The starting design was a nanobody, a single antibody domain of 118 residues, set against an ASCH domain-containing protein. All the structures and effects described here were predicted by computer and assessed at the binding interface, and none was measured.

Target sequence: MWPRIDGLRSLALGTPGELRARLNSLVLAGAKTATAGLTDEYAEEGEELEHVGERLALVDDHDAPVGVVEVTGVDVVRFAEVPWDFARSEGEGDRSIEEWRAGHAAYWARVGTPVTDDSQIVCVRFRLVSARG

Starting nanobody: QVQLVESGGGLVQAGGSLRLSCAASRSIFHRAVVGWYRQAPGKQRELVADILKNVVTKYADSVKGRFTIARDNAKNTAYLQMNSLKPEDTAVYYCNAYDLFYGLFDLWGQGTQVTVSS

Residues are numbered sequentially along each chain, with no antibody numbering scheme. The nanobody sat across helices and nearby loops of the target, using all three of its binding loops. CDR1 made mostly polar contacts around the target's R95 and E99. CDR2 lay along the helix bearing R22 and L26, while CDR3 reached from that helix's E18 and L19 across to G103 and R110. Each variant was made from the best design so far, called the working design, and compared with it.

The first variant, D50W, replaced a CDR2 aspartate that formed a salt bridge with the target's R22 but also lay near the like charge of E18. Predicted binding was reduced, and the complex could not be modelled with confidence. The salt bridge was probably worth more than any relief from repulsion, though the bulk of tryptophan may also have hurt.

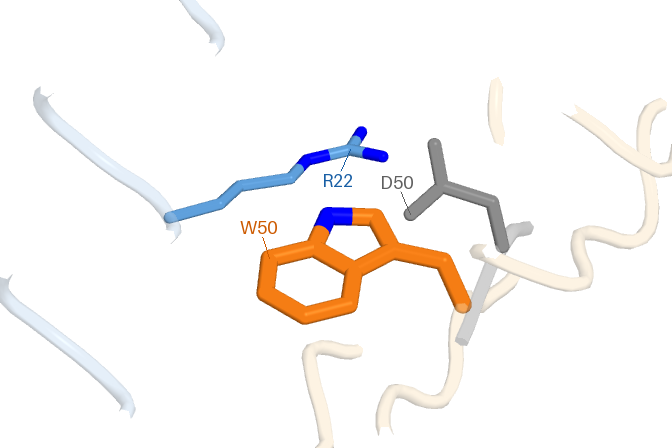
D50W beside the target's R22, with the old side chain in gray, the new one in orange and the target in blue. Each close-up shows one of several predicted models, with close polar atoms joined by dashes; the discussion ignores those that don't recur across predictions.

In CDR3, Y102W exchanged one aromatic ring for a larger one. The tyrosine had hydrogen bonded to the target's E92, D94 and H104 and rested against D94, G103 and H104. This edit reduced predicted binding. No reliable structure emerged, but the wide, rigid double ring may have been hard to fit against the helix.

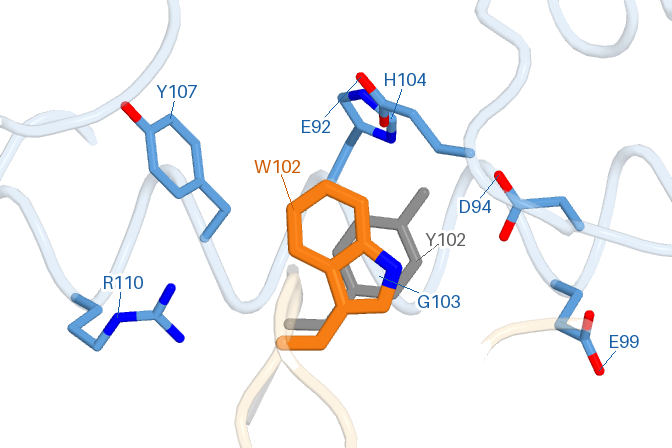
Y102W among target residues including E92, D94, G103 and H104.

H30R changed a CDR1 histidine that leaned on the target's R95 and hydrogen bonded to E99. Predicted binding fell sharply, and the nanobody's placement became uncertain. Arginine could in principle pair with E99, but it would also bring a long, positively charged side chain up against R95, which may explain the loss.

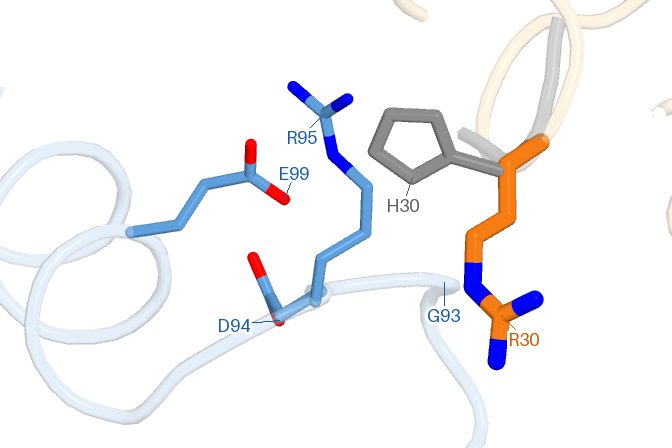
H30R with the target's G93, D94, R95 and E99.

Next came L104F, at a CDR3 leucine that only grazed the target's A106. Predicted binding was essentially unchanged, so the edit was not kept. The phenylalanine did settle against the target's G103 and A106, but extra contact at this apparently peripheral spot brought no clear benefit.

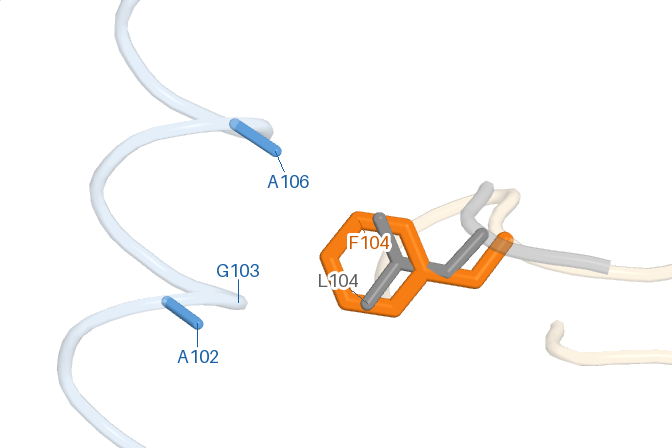
L104F next to the target's A102, G103 and A106.

H30L put a nonpolar side chain in place of the histidine that touched the target's R95 and E99. The result was a large reduction in predicted binding, with no trustworthy model of the complex. Leucine cannot make the hydrogen bond to E99. Taken with the arginine variant, this suggests that a compact, polar, mostly uncharged ring suited a spot between opposite charges.

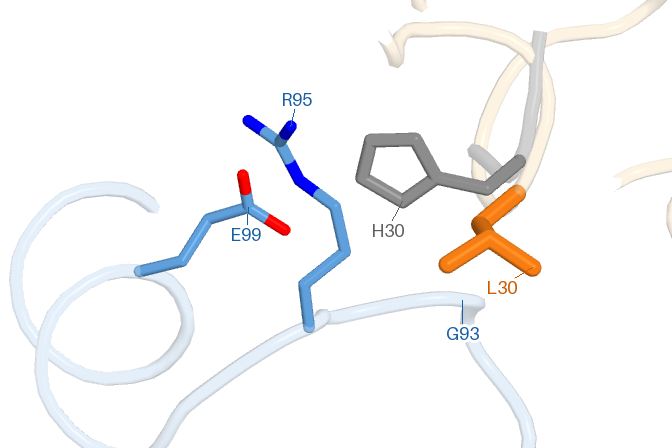
H30L near the target's G93, R95 and E99.

K58Y removed a CDR2 lysine that lay against the target's R22, placing two positive charges close together. Predicted binding was reduced, and the binding arrangement was left in doubt. The original contacts do not explain this, since removing a like charge might have been expected to help.

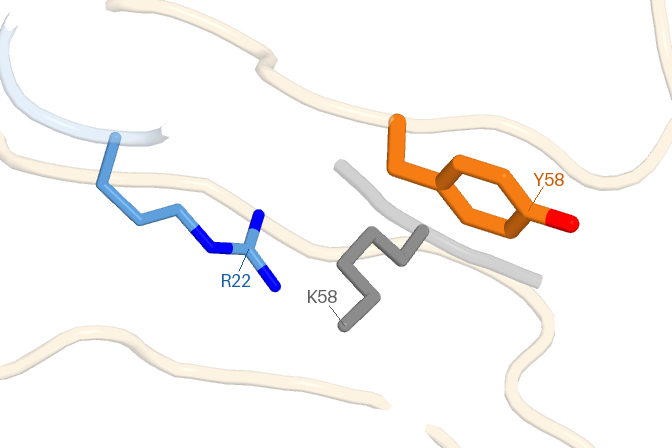
K58Y alongside the target's R22.

Back in CDR1, R31N shortened an arginine that touched the target's G93 and formed a salt bridge with E99. It lowered predicted binding and gave no dependable structure. Asparagine is neutral and has much less reach, so it probably could not replace the attraction to this acidic part of the target.

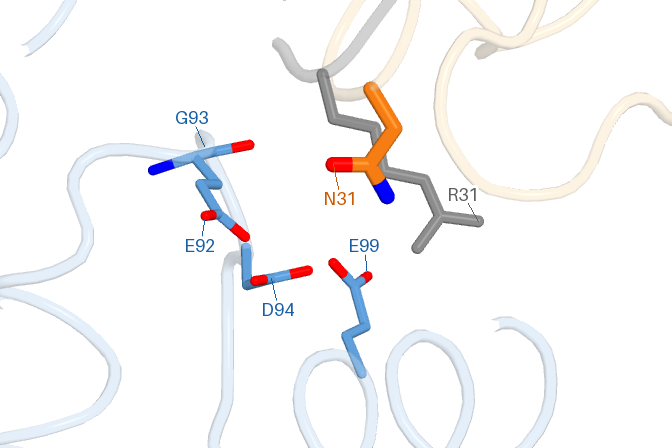
R31N with the target's E92, G93, D94 and E99.

F101Y added a hydroxyl to a CDR3 phenylalanine nestled among the target's L19, L23, L26 and E92, with its backbone hydrogen bonded to R110. Predicted binding dropped steeply. The complex was too uncertain to show new contacts, but a hydroxyl pushed among leucines would likely give up its bonds to water for little in return.

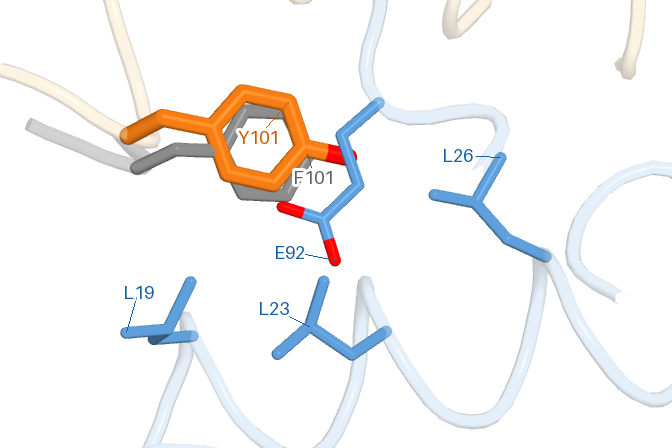
F101Y among the target's L19, L23, L26 and E92.

With L52N, a polar amide took the place of a CDR2 leucine that rested on the target's R22 and L26. Predicted binding was greatly reduced, and no convincing fit was found. L26 and the hydrocarbon stem of R22 offer a greasy surface, which asparagine would be expected to cover poorly.

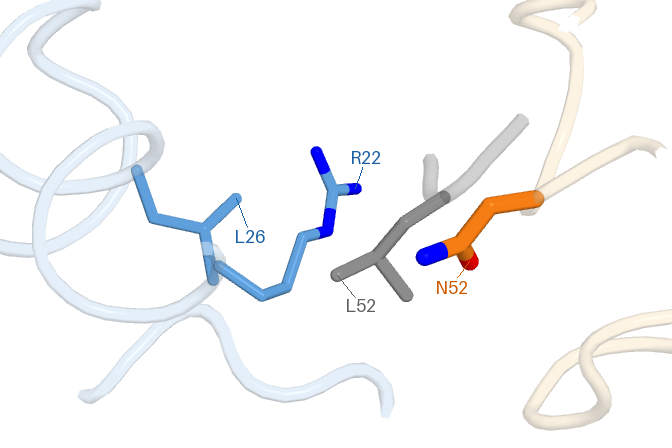
L52N by the target's R22 and L26.

Y102T swapped the tyrosine that contacted the target's E92, D94, G103 and H104 for a small residue that still carries a hydroxyl. A large loss of predicted binding followed, again without a reliable structure. Threonine may have been too short either to reach the old polar partners or to offer much nonpolar surface to the helix.

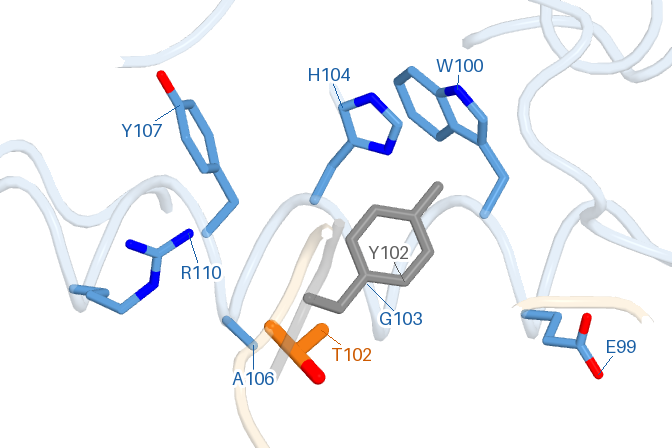
Y102T with target residues including G103, H104, A106 and Y107.

F101N removed the ring that sat against the target's L19, L23, L26 and E92. This reduced predicted binding severely and left the nanobody's position unresolved. Asparagine has the same backbone groups available for bonding to the target's R110, so the likelier cause was a small polar side chain in a hydrophobic pocket.

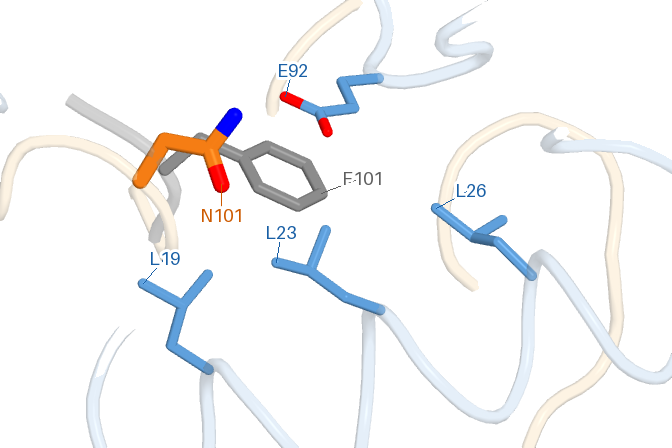
F101N with the target's L19, L23, L26 and E92.

K53I changed a CDR2 lysine that lay on the target's L26 and G91 and hydrogen bonded to the backbone of G91. Predicted binding improved, and this variant became the working design. The isoleucine kept the contact with L26 and let go of G91. Elsewhere, the nanobody's H30 now pressed against the target's E99 and its R31 gained a salt bridge with D94, while its V55 lost touch with A29. A branched hydrophobic residue may have been a better neighbor for L26, though the shifts in CDR1 could also have contributed.

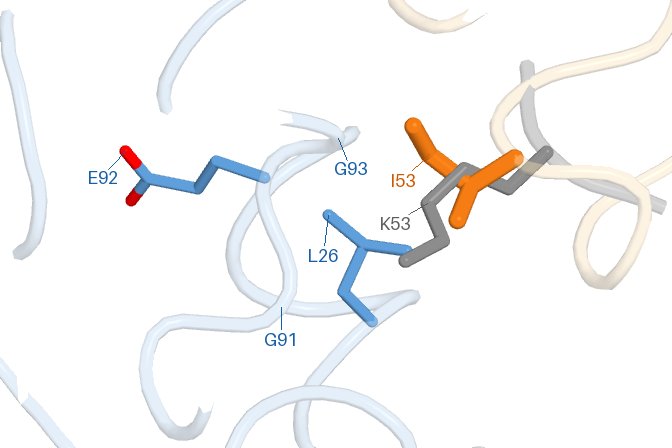
K53I near the target's L26, G91, E92 and G93.

On that background, L52F enlarged the leucine lying on the target's R22 and L26. The edit improved predicted binding and joined K53I in the working design. Phenylalanine kept the same partners, and its flat ring probably covered them more fully, which fits the earlier loss with asparagine. The surroundings adjusted too: the nanobody's V33 met the target's R22, V55 met L26, and Y102 met A106. In exchange, the nanobody's K58 drew away from R22, F101 left L26, and Y102 lost its hydrogen bond to H104.

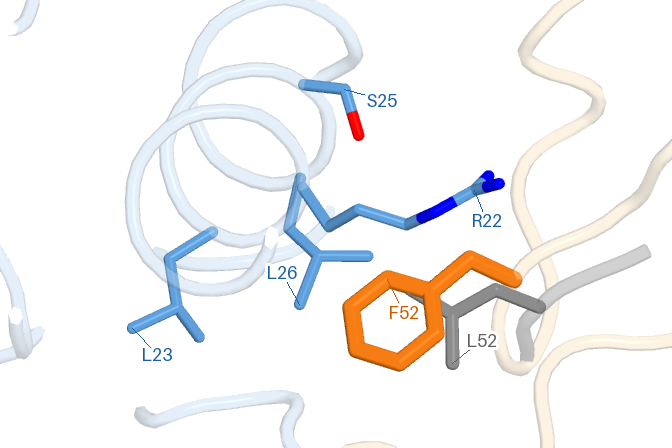
L52F with the target's R22, L23, S25 and L26.

F101Y was then tried in this new setting, where the phenylalanine touched the target's L19, L23 and E92 and kept its backbone bond to R110. Predicted binding was reduced. The tyrosine held on to L19, E92 and R110 and added a hydrogen bond to E92, but lost contact with L23. The new bond apparently did not make up for a poorer hydrophobic fit, consistent with the earlier polar edits here.

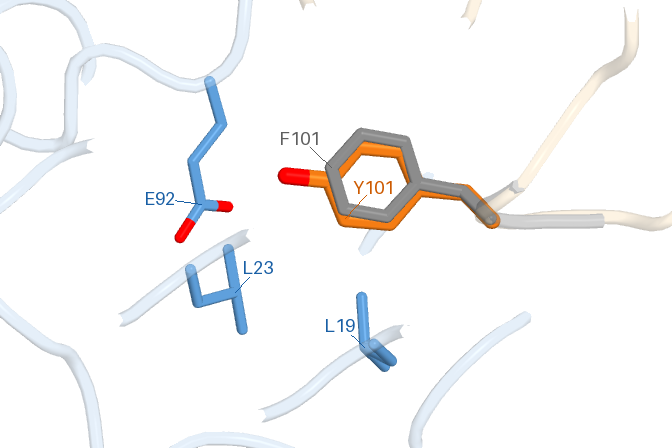
F101Y beside the target's L19, L23 and E92.

N54Y placed a large ring at a CDR2 asparagine that just brushed the target's L26 and A31. The variant had lower predicted binding than the working design. The tyrosine did rest on A31, so the contacts offer no clear explanation. One possibility is that asparagine, which tolerates unusual backbone angles, helped shape the loop.

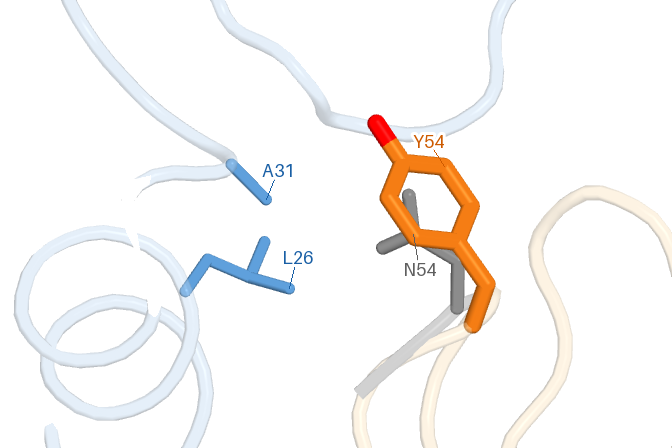
N54Y near the target's L26 and A31.

Y102L replaced the CDR3 tyrosine, which in the working design lay against the target's G103 and A106 and hydrogen bonded to the backbone of G103. Predicted binding improved, and the edit was kept. Leucine gave up the hydrogen bond and sat against the target's A106 and Y107. A medium-sized hydrophobic side chain seems to have suited this helix face, where tryptophan may have been too bulky and threonine too small and polar. Those two were tried before the CDR2 edits, however, when the tyrosine had different partners, so the comparison is imperfect.

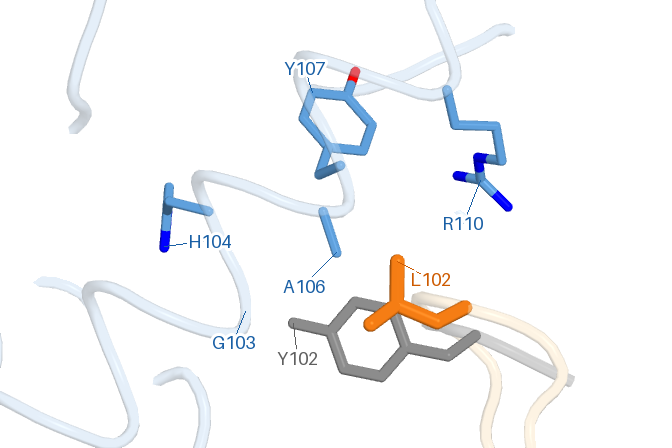
Y102L with the target's G103, H104, A106, Y107 and R110.

The best design overall carried L52F, K53I and Y102L. Its predicted binding was greatly improved over the start, and its interface was modelled with confidence.

Final nanobody: QVQLVESGGGLVQAGGSLRLSCAASRSIFHRAVVGWYRQAPGKQRELVADIFINVVTKYADSVKGRFTIARDNAKNTAYLQMNSLKPEDTAVYYCNAYDLFLGLFDLWGQGTQVTVSS

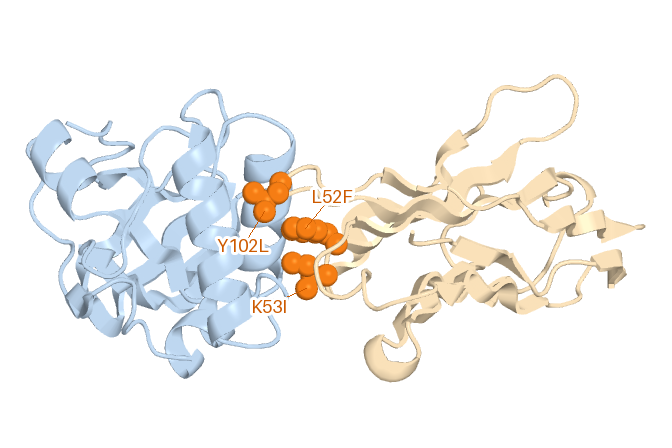
The whole final complex, with the target in pale blue, the nanobody in pale orange and the side chains that differ from the start as orange spheres.

For this target, the predictions favor a hydrophobic center with well-matched polar contacts around it. The binder's F52 covers the target's R22 and L26, its F101 sits against L19 and L23, and its L102 meets A106 and Y107. Position 53 did better with isoleucine than lysine, although in the final model it lay against the target's E92 and G93, so its exact partners are less certain. The binder's L100 and Y98 also contact the helix around the target's E18, but neither was varied.

Among the polar positions, the predictions favor keeping the binder's H30 between the target's R95 and E99, its R31 within reach of D94 or E99, and its D50 paired with R22. They argue against polar side chains at binder positions 52 and 101, even a single added hydroxyl at 101, and against tryptophan or threonine at 102. Large rings at 50, 54 and 58 also reduced predicted binding, and one at 104 added nothing. The modelled gains came from better hydrophobic side chains at positions already well engaged with the target.